Mutating a nanobody against a DUF1364 domain-containing protein

The target is a DUF1364 domain-containing protein from Pseudomonadota: MAKIVCKKARNSARGEDCTFNILEVCNFNSETTVLCHLPDGAKGMGMKSCDLTSAAYGCSSCHDVVDGRVYDDKYQEHSEWYMRRAQTRTLRRMIVIGVVKFG

The starting binder is this nanobody, numbered sequentially like the target: DVQLVESGGGLVQPGGSLRLSCAASGFTFSTYSLGWFRQAPGKEREFIGSITSSGGRTFYAVSEKGRFTISRDNSKNTLYLQMNSLRPEDTAVYYCAAKNPEADEFSSYWGQGTLVTVSS

Predicted complex (target, then binder):
């Protein structure tokens, strides 16, 4: 099955709130927000990074922790909860702002 | 009810200083991260800086170049923004915001803003 690349979703991230909100990590700076890819999705395959089910808006600080560049013990202990929350929040936001449409 | 009320805005001359306060009520202040933002007429809202719930980390927009300092006093439920070396381009409505990183609901709370005018 081919991965879906969505430039509209990637381009939508700047200015949006971080959806990870990792305690003591999140910088609250929406200007740094990017579309982060989650480990349970379409990663490591050399493909452009928009899978609407496996991506989340993340600020630069949270993105570093999620990608493993910076260690954070609360994230490591609760990573599934943070990732699931971020995925759900991001999809809802994409629907609200018209990046994703149904019907 | 969650409330954030900014104060301390006003008219100040270029080169002057001003301290803004944001008084919070209706939630457990110490569990929230807090931020300062501003919006000049006709422009998009701009991030100034933020502080983590414990106060252990602060983040600043690159553009402000160390003129502003964020602090919080959890015993007074108050967030502060110290602004020094003010310039006419700092004229804006200044907002505080709060986000609970552990809440189940996606939410940020915002104040109504306080106007800062820098003019000679």

All structures and mutational effects here come from computational predictions, and none has been measured.

We begin with T52→S and R57→S. The binder's T52 hydrogen-bonds to and rests against target E24, while its R57 grazes E24 and V25. Does this mutant bind better or worse than the start?

Prediction: Far worse, so the start remains our working design. No reliable complex emerges. Serine keeps threonine's hydroxyl, so the missing methyl or the lost arginine may be responsible.

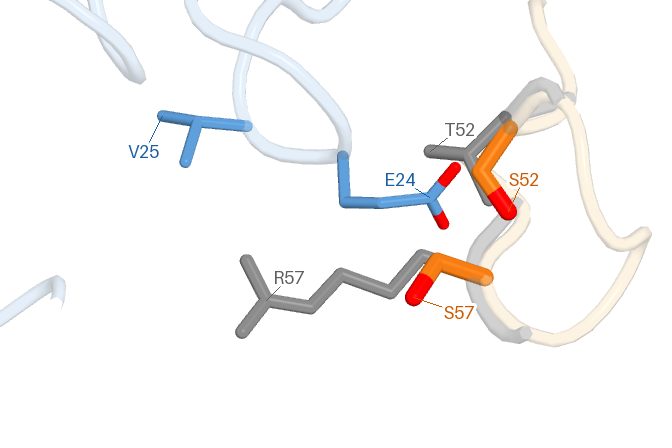
T52→S and R57→S are overlaid on the earlier pose near target E24 and V25, with old side chains gray, new ones orange and target residues blue. These views use one predicted model apiece and draw its polar contacts as dashes; the text follows the consensus of the predictions, so the two can differ.

The binder's S50 hydrogen-bonds to the backbone of target N27, its K99 lies against N21, and both touch target F28. What happens with S50→I and K99→M?

Prediction: Binding likely falls sharply, and we keep the start. The binder's placement is uncertain, but losing a hydroxyl and a positive charge may outweigh any added hydrophobic contact.

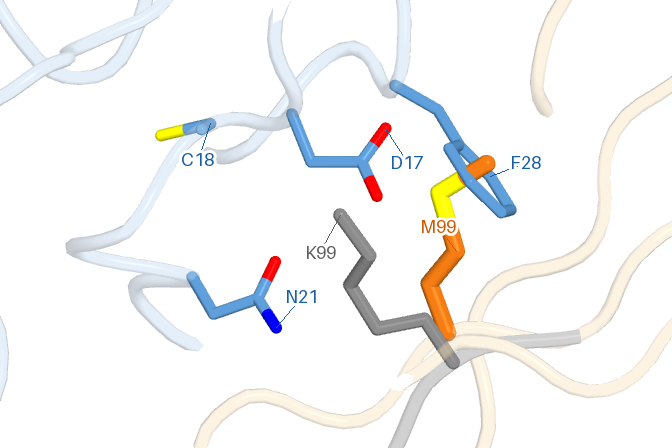
K99→M is overlaid on the earlier pose beside target D17, N21 and F28.

In CDR3, P101 contacts target N21 and L23 and bonds through its backbone to R85, while the binder's S108 brushes D17 and F28. How do P101→H and S108→Q change binding?

Prediction: They erode it severely and are dropped. There is no dependable structure to inspect, though removing proline might loosen the loop.

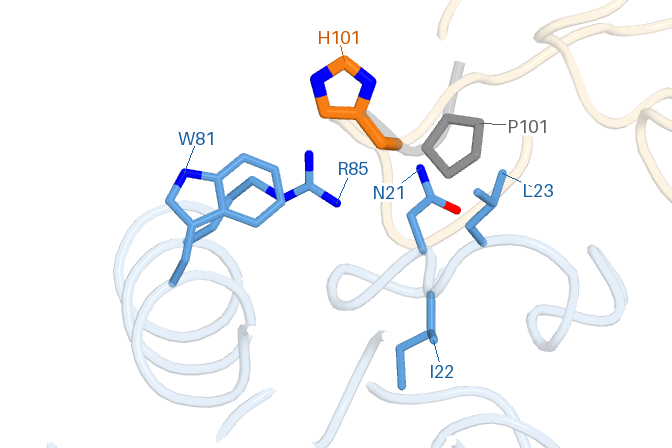
P101→H is overlaid on the earlier pose near target N21, L23 and R85.

Take S50→G with G56→Y. The serine meets target N27 and F28, and the glycine only skims E24. Is this mutant stickier?

Prediction: No, likely far less sticky, so the start stands. The binder finds no convincing position. Losing the serine's hydrogen bond could hurt, as could replacing a flexible CDR2 glycine with a bulky ring.

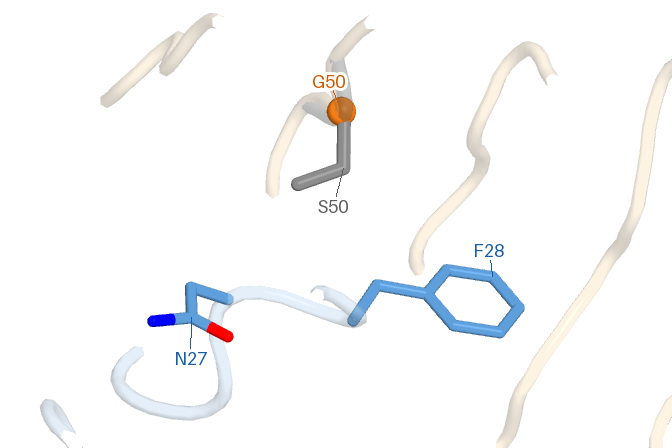
S50→G is overlaid on the earlier pose beside target N27 and F28.

The binder's K99 leans on target N21 and F28, and its S108 just reaches D17 and F28. Are K99→R and S108→T tolerated without loss of affinity?

Prediction: Yes, and computed affinity even improves, making this the working design. R99 keeps the lysine's contacts and adds a salt bridge to target D17 and a hydrogen bond to N21. T108 settles against target F28, though the binder's A97 loses contact there. Arginine's broad charged tip and threonine's methyl could both contribute.

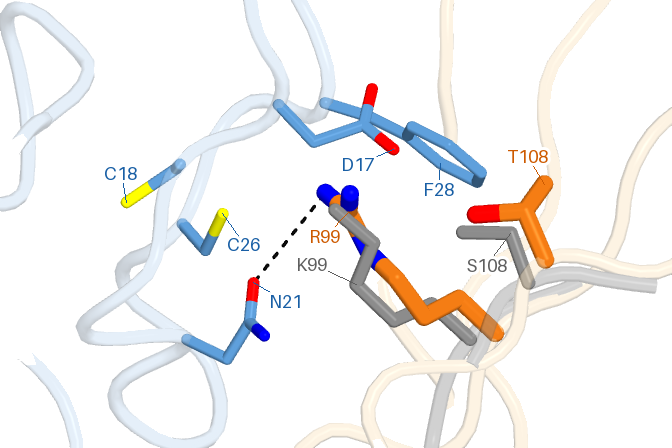
K99→R and S108→T appear with target D17, N21 and F28.

Now consider S107→T and T108→P. The binder's S107 has no consistent partner, while T108 touches target F28. Would this mutant bind better or worse than the working design?

Prediction: Better, and we carry both mutations forward. T107 grazes target D17, and P108 fits against D17 and F28. The binder's A97 regains F28, its R99 bonds to the backbone of C18, and its N100 backbone bonds to N21, although P101 loses its packing there. The pair may reshape CDR3 favorably.

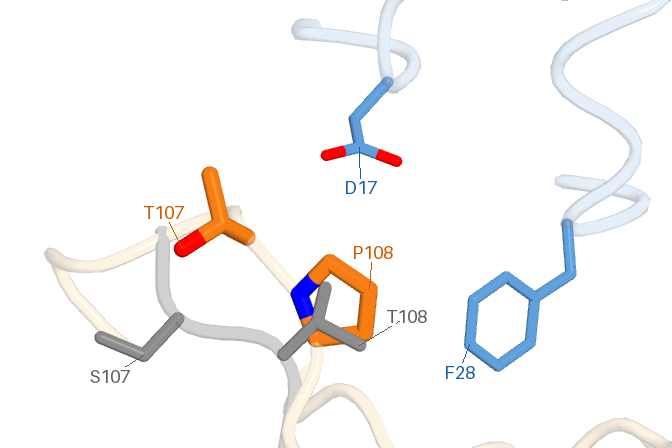
S107→T and T108→P appear beside target D17 and F28.

The binder's L34, in CDR1, hardly reaches target F28, whereas its P108 sits against both D17 and F28. What happens with L34→F and P108→T?

Prediction: Binding likely goes up, and this becomes the working design. The restored T108 hydrogen-bonds to target D17 and touches F28. The binder also gains contacts from S33 to F28 and E102 to L23, and R99 salt-bridges D17, while the recent bonds to target C18 and N21 disappear. Polar pairing with D17 may explain the gain. F34 still only grazes F28, but could help indirectly.

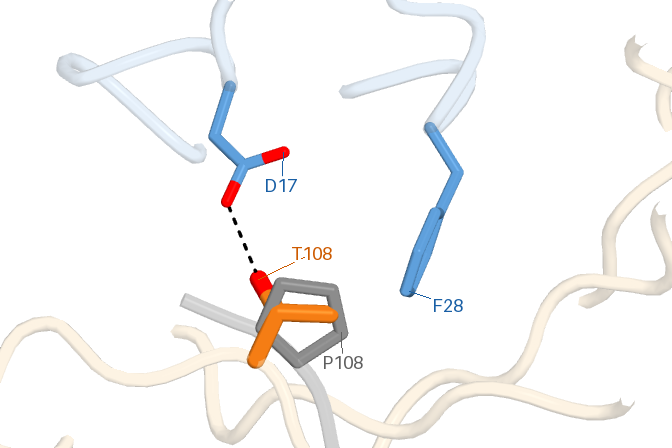
P108→T appears beside target D17 and F28.

The binder's S33 and T108 both touch target F28, and T108 also bonds to D17. How do S33→Y and T108→D change binding?

Prediction: They erode it greatly, and neither is kept. Y33 hydrogen-bonds to the target backbone at I22, E24, V25 and C26, but D108 puts a negative charge near D17. Bonds from binder S53 to E24 and binder D104 to R89 vanish. Repulsion, or displacement by the tyrosine, may outweigh the new bonds.

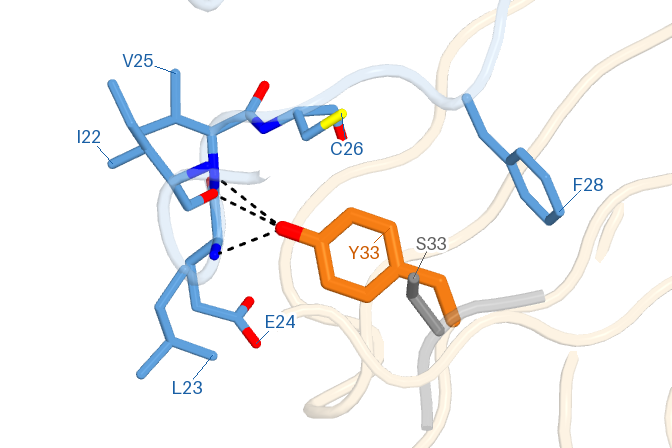
S33→Y appears with target I22 through C26 and F28.

The binder's F59 lies across target C26 and N27, while its S33 meets F28. Would S33→V and F59→M make it stickier?

Prediction: No, likely much less sticky, so we discard them. The modelled contacts are too uncertain to read. Branched valine may crowd the site, or methionine may be a poor substitute for a flat ring.

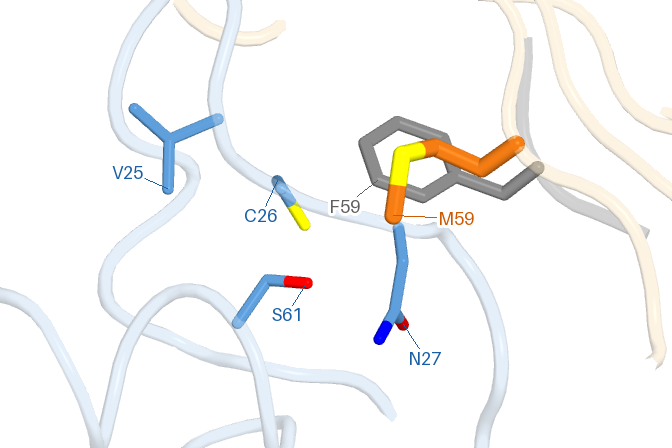
F59→M appears near target V25, C26 and N27.

In CDR2, T52 and S54 both hydrogen-bond to target E24. Can the binder take T52→H and S54→H without losing affinity?

Prediction: No, much of the expected affinity is lost, and the working design stays. H52 bonds to the backbone of target E24 and lies along E24 to C26, but H54 makes no lasting contact and the binder's S53 loses its E24 bond. Small hydroxyl groups probably surround this carboxylate better than histidine rings can.

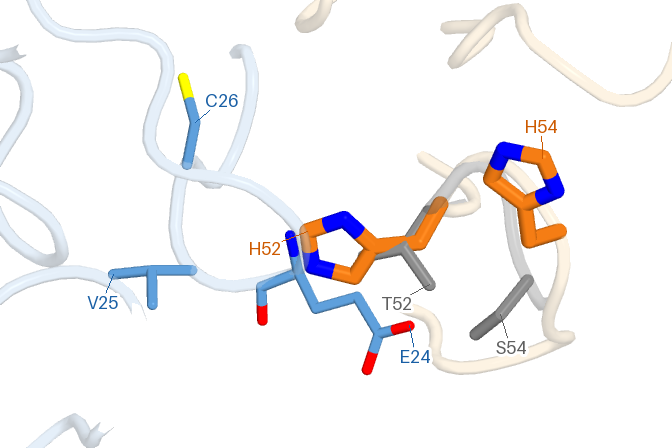
T52→H and S54→H appear beside target E24, V25 and C26.

Suppose we make F34→D and F59→Q. The first ring brushes target F28, and the second covers C26 and N27. Is binding better or worse?

Prediction: Far worse, so both rings stay. No trustworthy arrangement is found. Position 34 usually faces a nanobody's core, where a charge could disturb folding, and glutamine may lose the packing at 59.

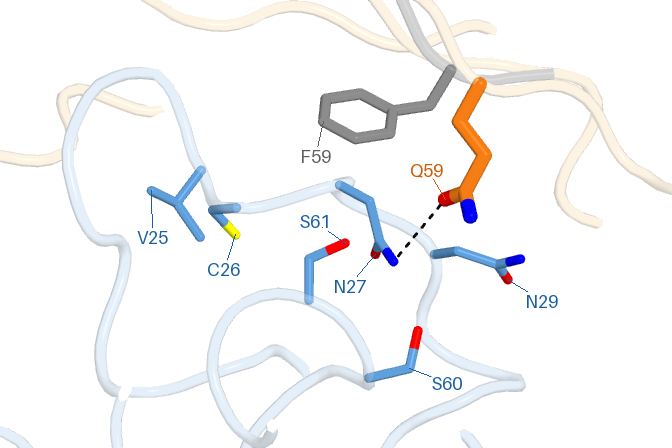
F59→Q appears near target C26, N27 and N29.

The binder's P101 touches target N21 and L23 and bonds to R85, while its A103 backbone bonds to R89. What happens with P101→E and A103→D?

Prediction: Binding likely drops steeply, and we set the pair aside. E101 still touches target L23 but approaches the like-charged E24, and D103 has no stable partner. The binder's D104 gains a salt bridge to R85, yet its R99 loses the one to D17. Repulsion and a shifted loop are plausible causes.

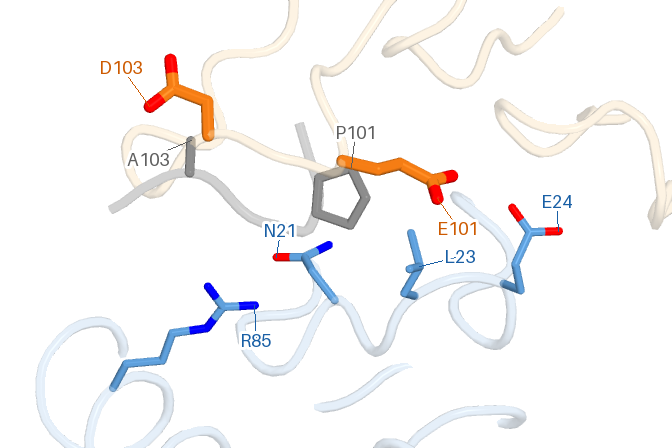
P101→E and A103→D appear with target L23, E24 and R85.

The binder's S53 hydrogen-bonds to target E24, and its F106 nestles among D17, C18, T19 and R89. What do S53→A and F106→R do to binding?

Prediction: They weaken it greatly and are not retained. A53 merely skims target E24, and R106 keeps only R89. The cost probably reflects a missing hydroxyl, a lost aromatic surface, or both.

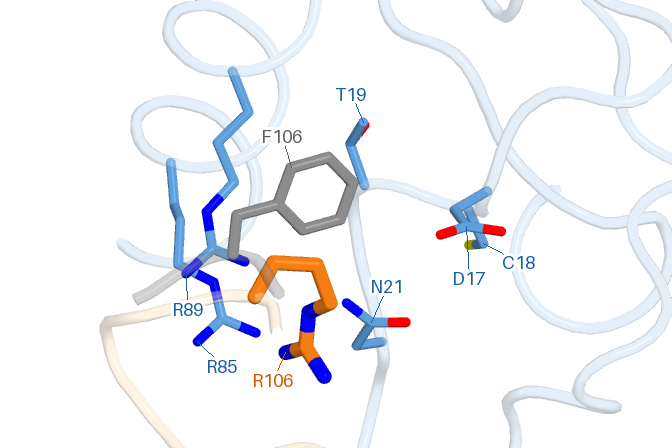
F106→R appears among target D17, C18, T19 and R89.

Consider S33→W with P101→T. The serine contacts target F28, and the proline meets N21, L23 and R85. Does the binder become stickier?

Prediction: No, likely far less sticky, and we keep neither. Without a credible complex, contacts cannot explain this. Tryptophan may be too large, or CDR3 may need proline's stiffness.

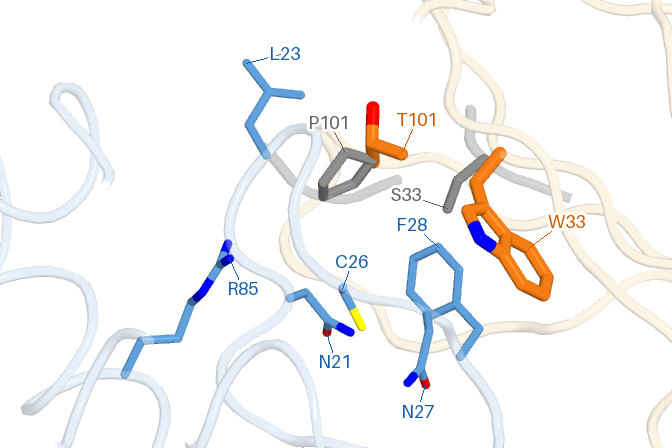
S33→W and P101→T appear with target N21, L23, F28 and R85.

The binder's S50 and T108 both touch target F28, bonding respectively to the N27 backbone and to D17. Are S50→R and T108→D tolerated?

Prediction: No, modelled affinity falls heavily, leaving the working design unchanged. How this mutant sits is unresolved. Arginine may not fit where serine does, and aspartate may again repel target D17.

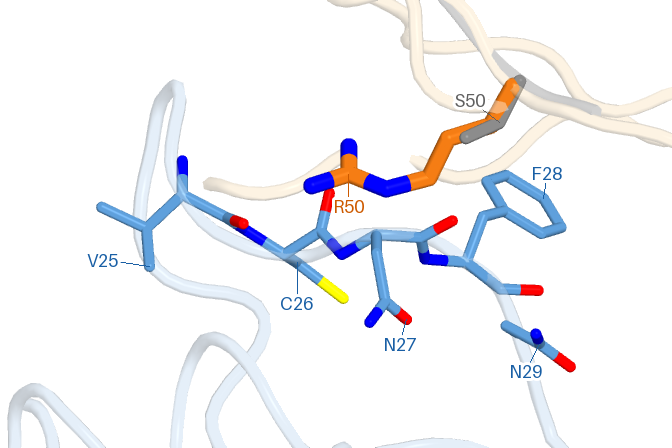
S50→R is overlaid on the earlier pose near target N27 and F28.

The binder's A98 grazes target F28, while its R99 rests on that ring and salt-bridges D17. Would a mutant with A98→V and R99→T bind better or worse?

Prediction: Far worse, so we pass on it. Its placement is unreliable, but short, neutral threonine cannot form the salt bridge, and valine might strain the base of CDR3.

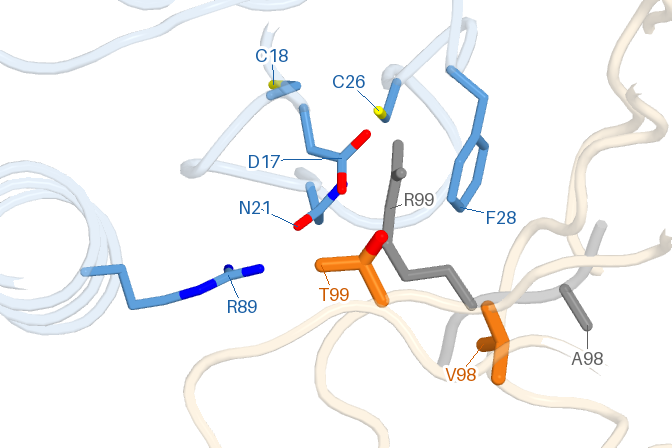
A98→V and R99→T appear with target D17, N21 and F28.

The best design overall carries L34→F, K99→R, S107→T and S108→T, and is predicted to bind far better than the start, with a confidently modelled interface: DVQLVESGGGLVQPGGSLRLSCAASGFTFSTYSFGWFRQAPGKEREFIGSITSSGGRTFYAVSEKGRFTISRDNSKNTLYLQMNSLRPEDTAVYYCAARNPEADEFTTYWGQGTLVTVSS

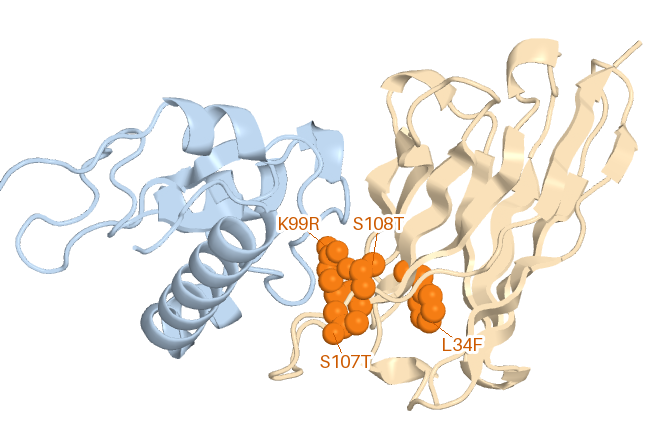
The whole final complex shows the target in pale blue and the binder in pale orange, with side chains that differ from the start as orange spheres.

So what does this target want? Every mutant changes a pair of residues, so preferences at single positions remain inferences. The predictions favor surrounding target F28 with the binder's aromatic F37 and F47 and small S33, S50 and A97. They favor hydroxyls at binder positions 52 to 54 for target E24, and arginine at 99 with threonine at 108 for target D17 and F28. The binder's F59 and F106 supply flat packing surfaces, while its P101 meets target N21 and L23 in a loop whose backbone bonds to R85 and R89.

The predictions argue against bulk at binder positions 33, 50, 52 and 54, against removing the hydroxyl at 50, the proline at 101 or the rings at 59 and 106, and against a neutral residue at 99. They also disfavor acids at 34 and 103, and at 101 and 108, where the charge approaches the target's own E24 and D17.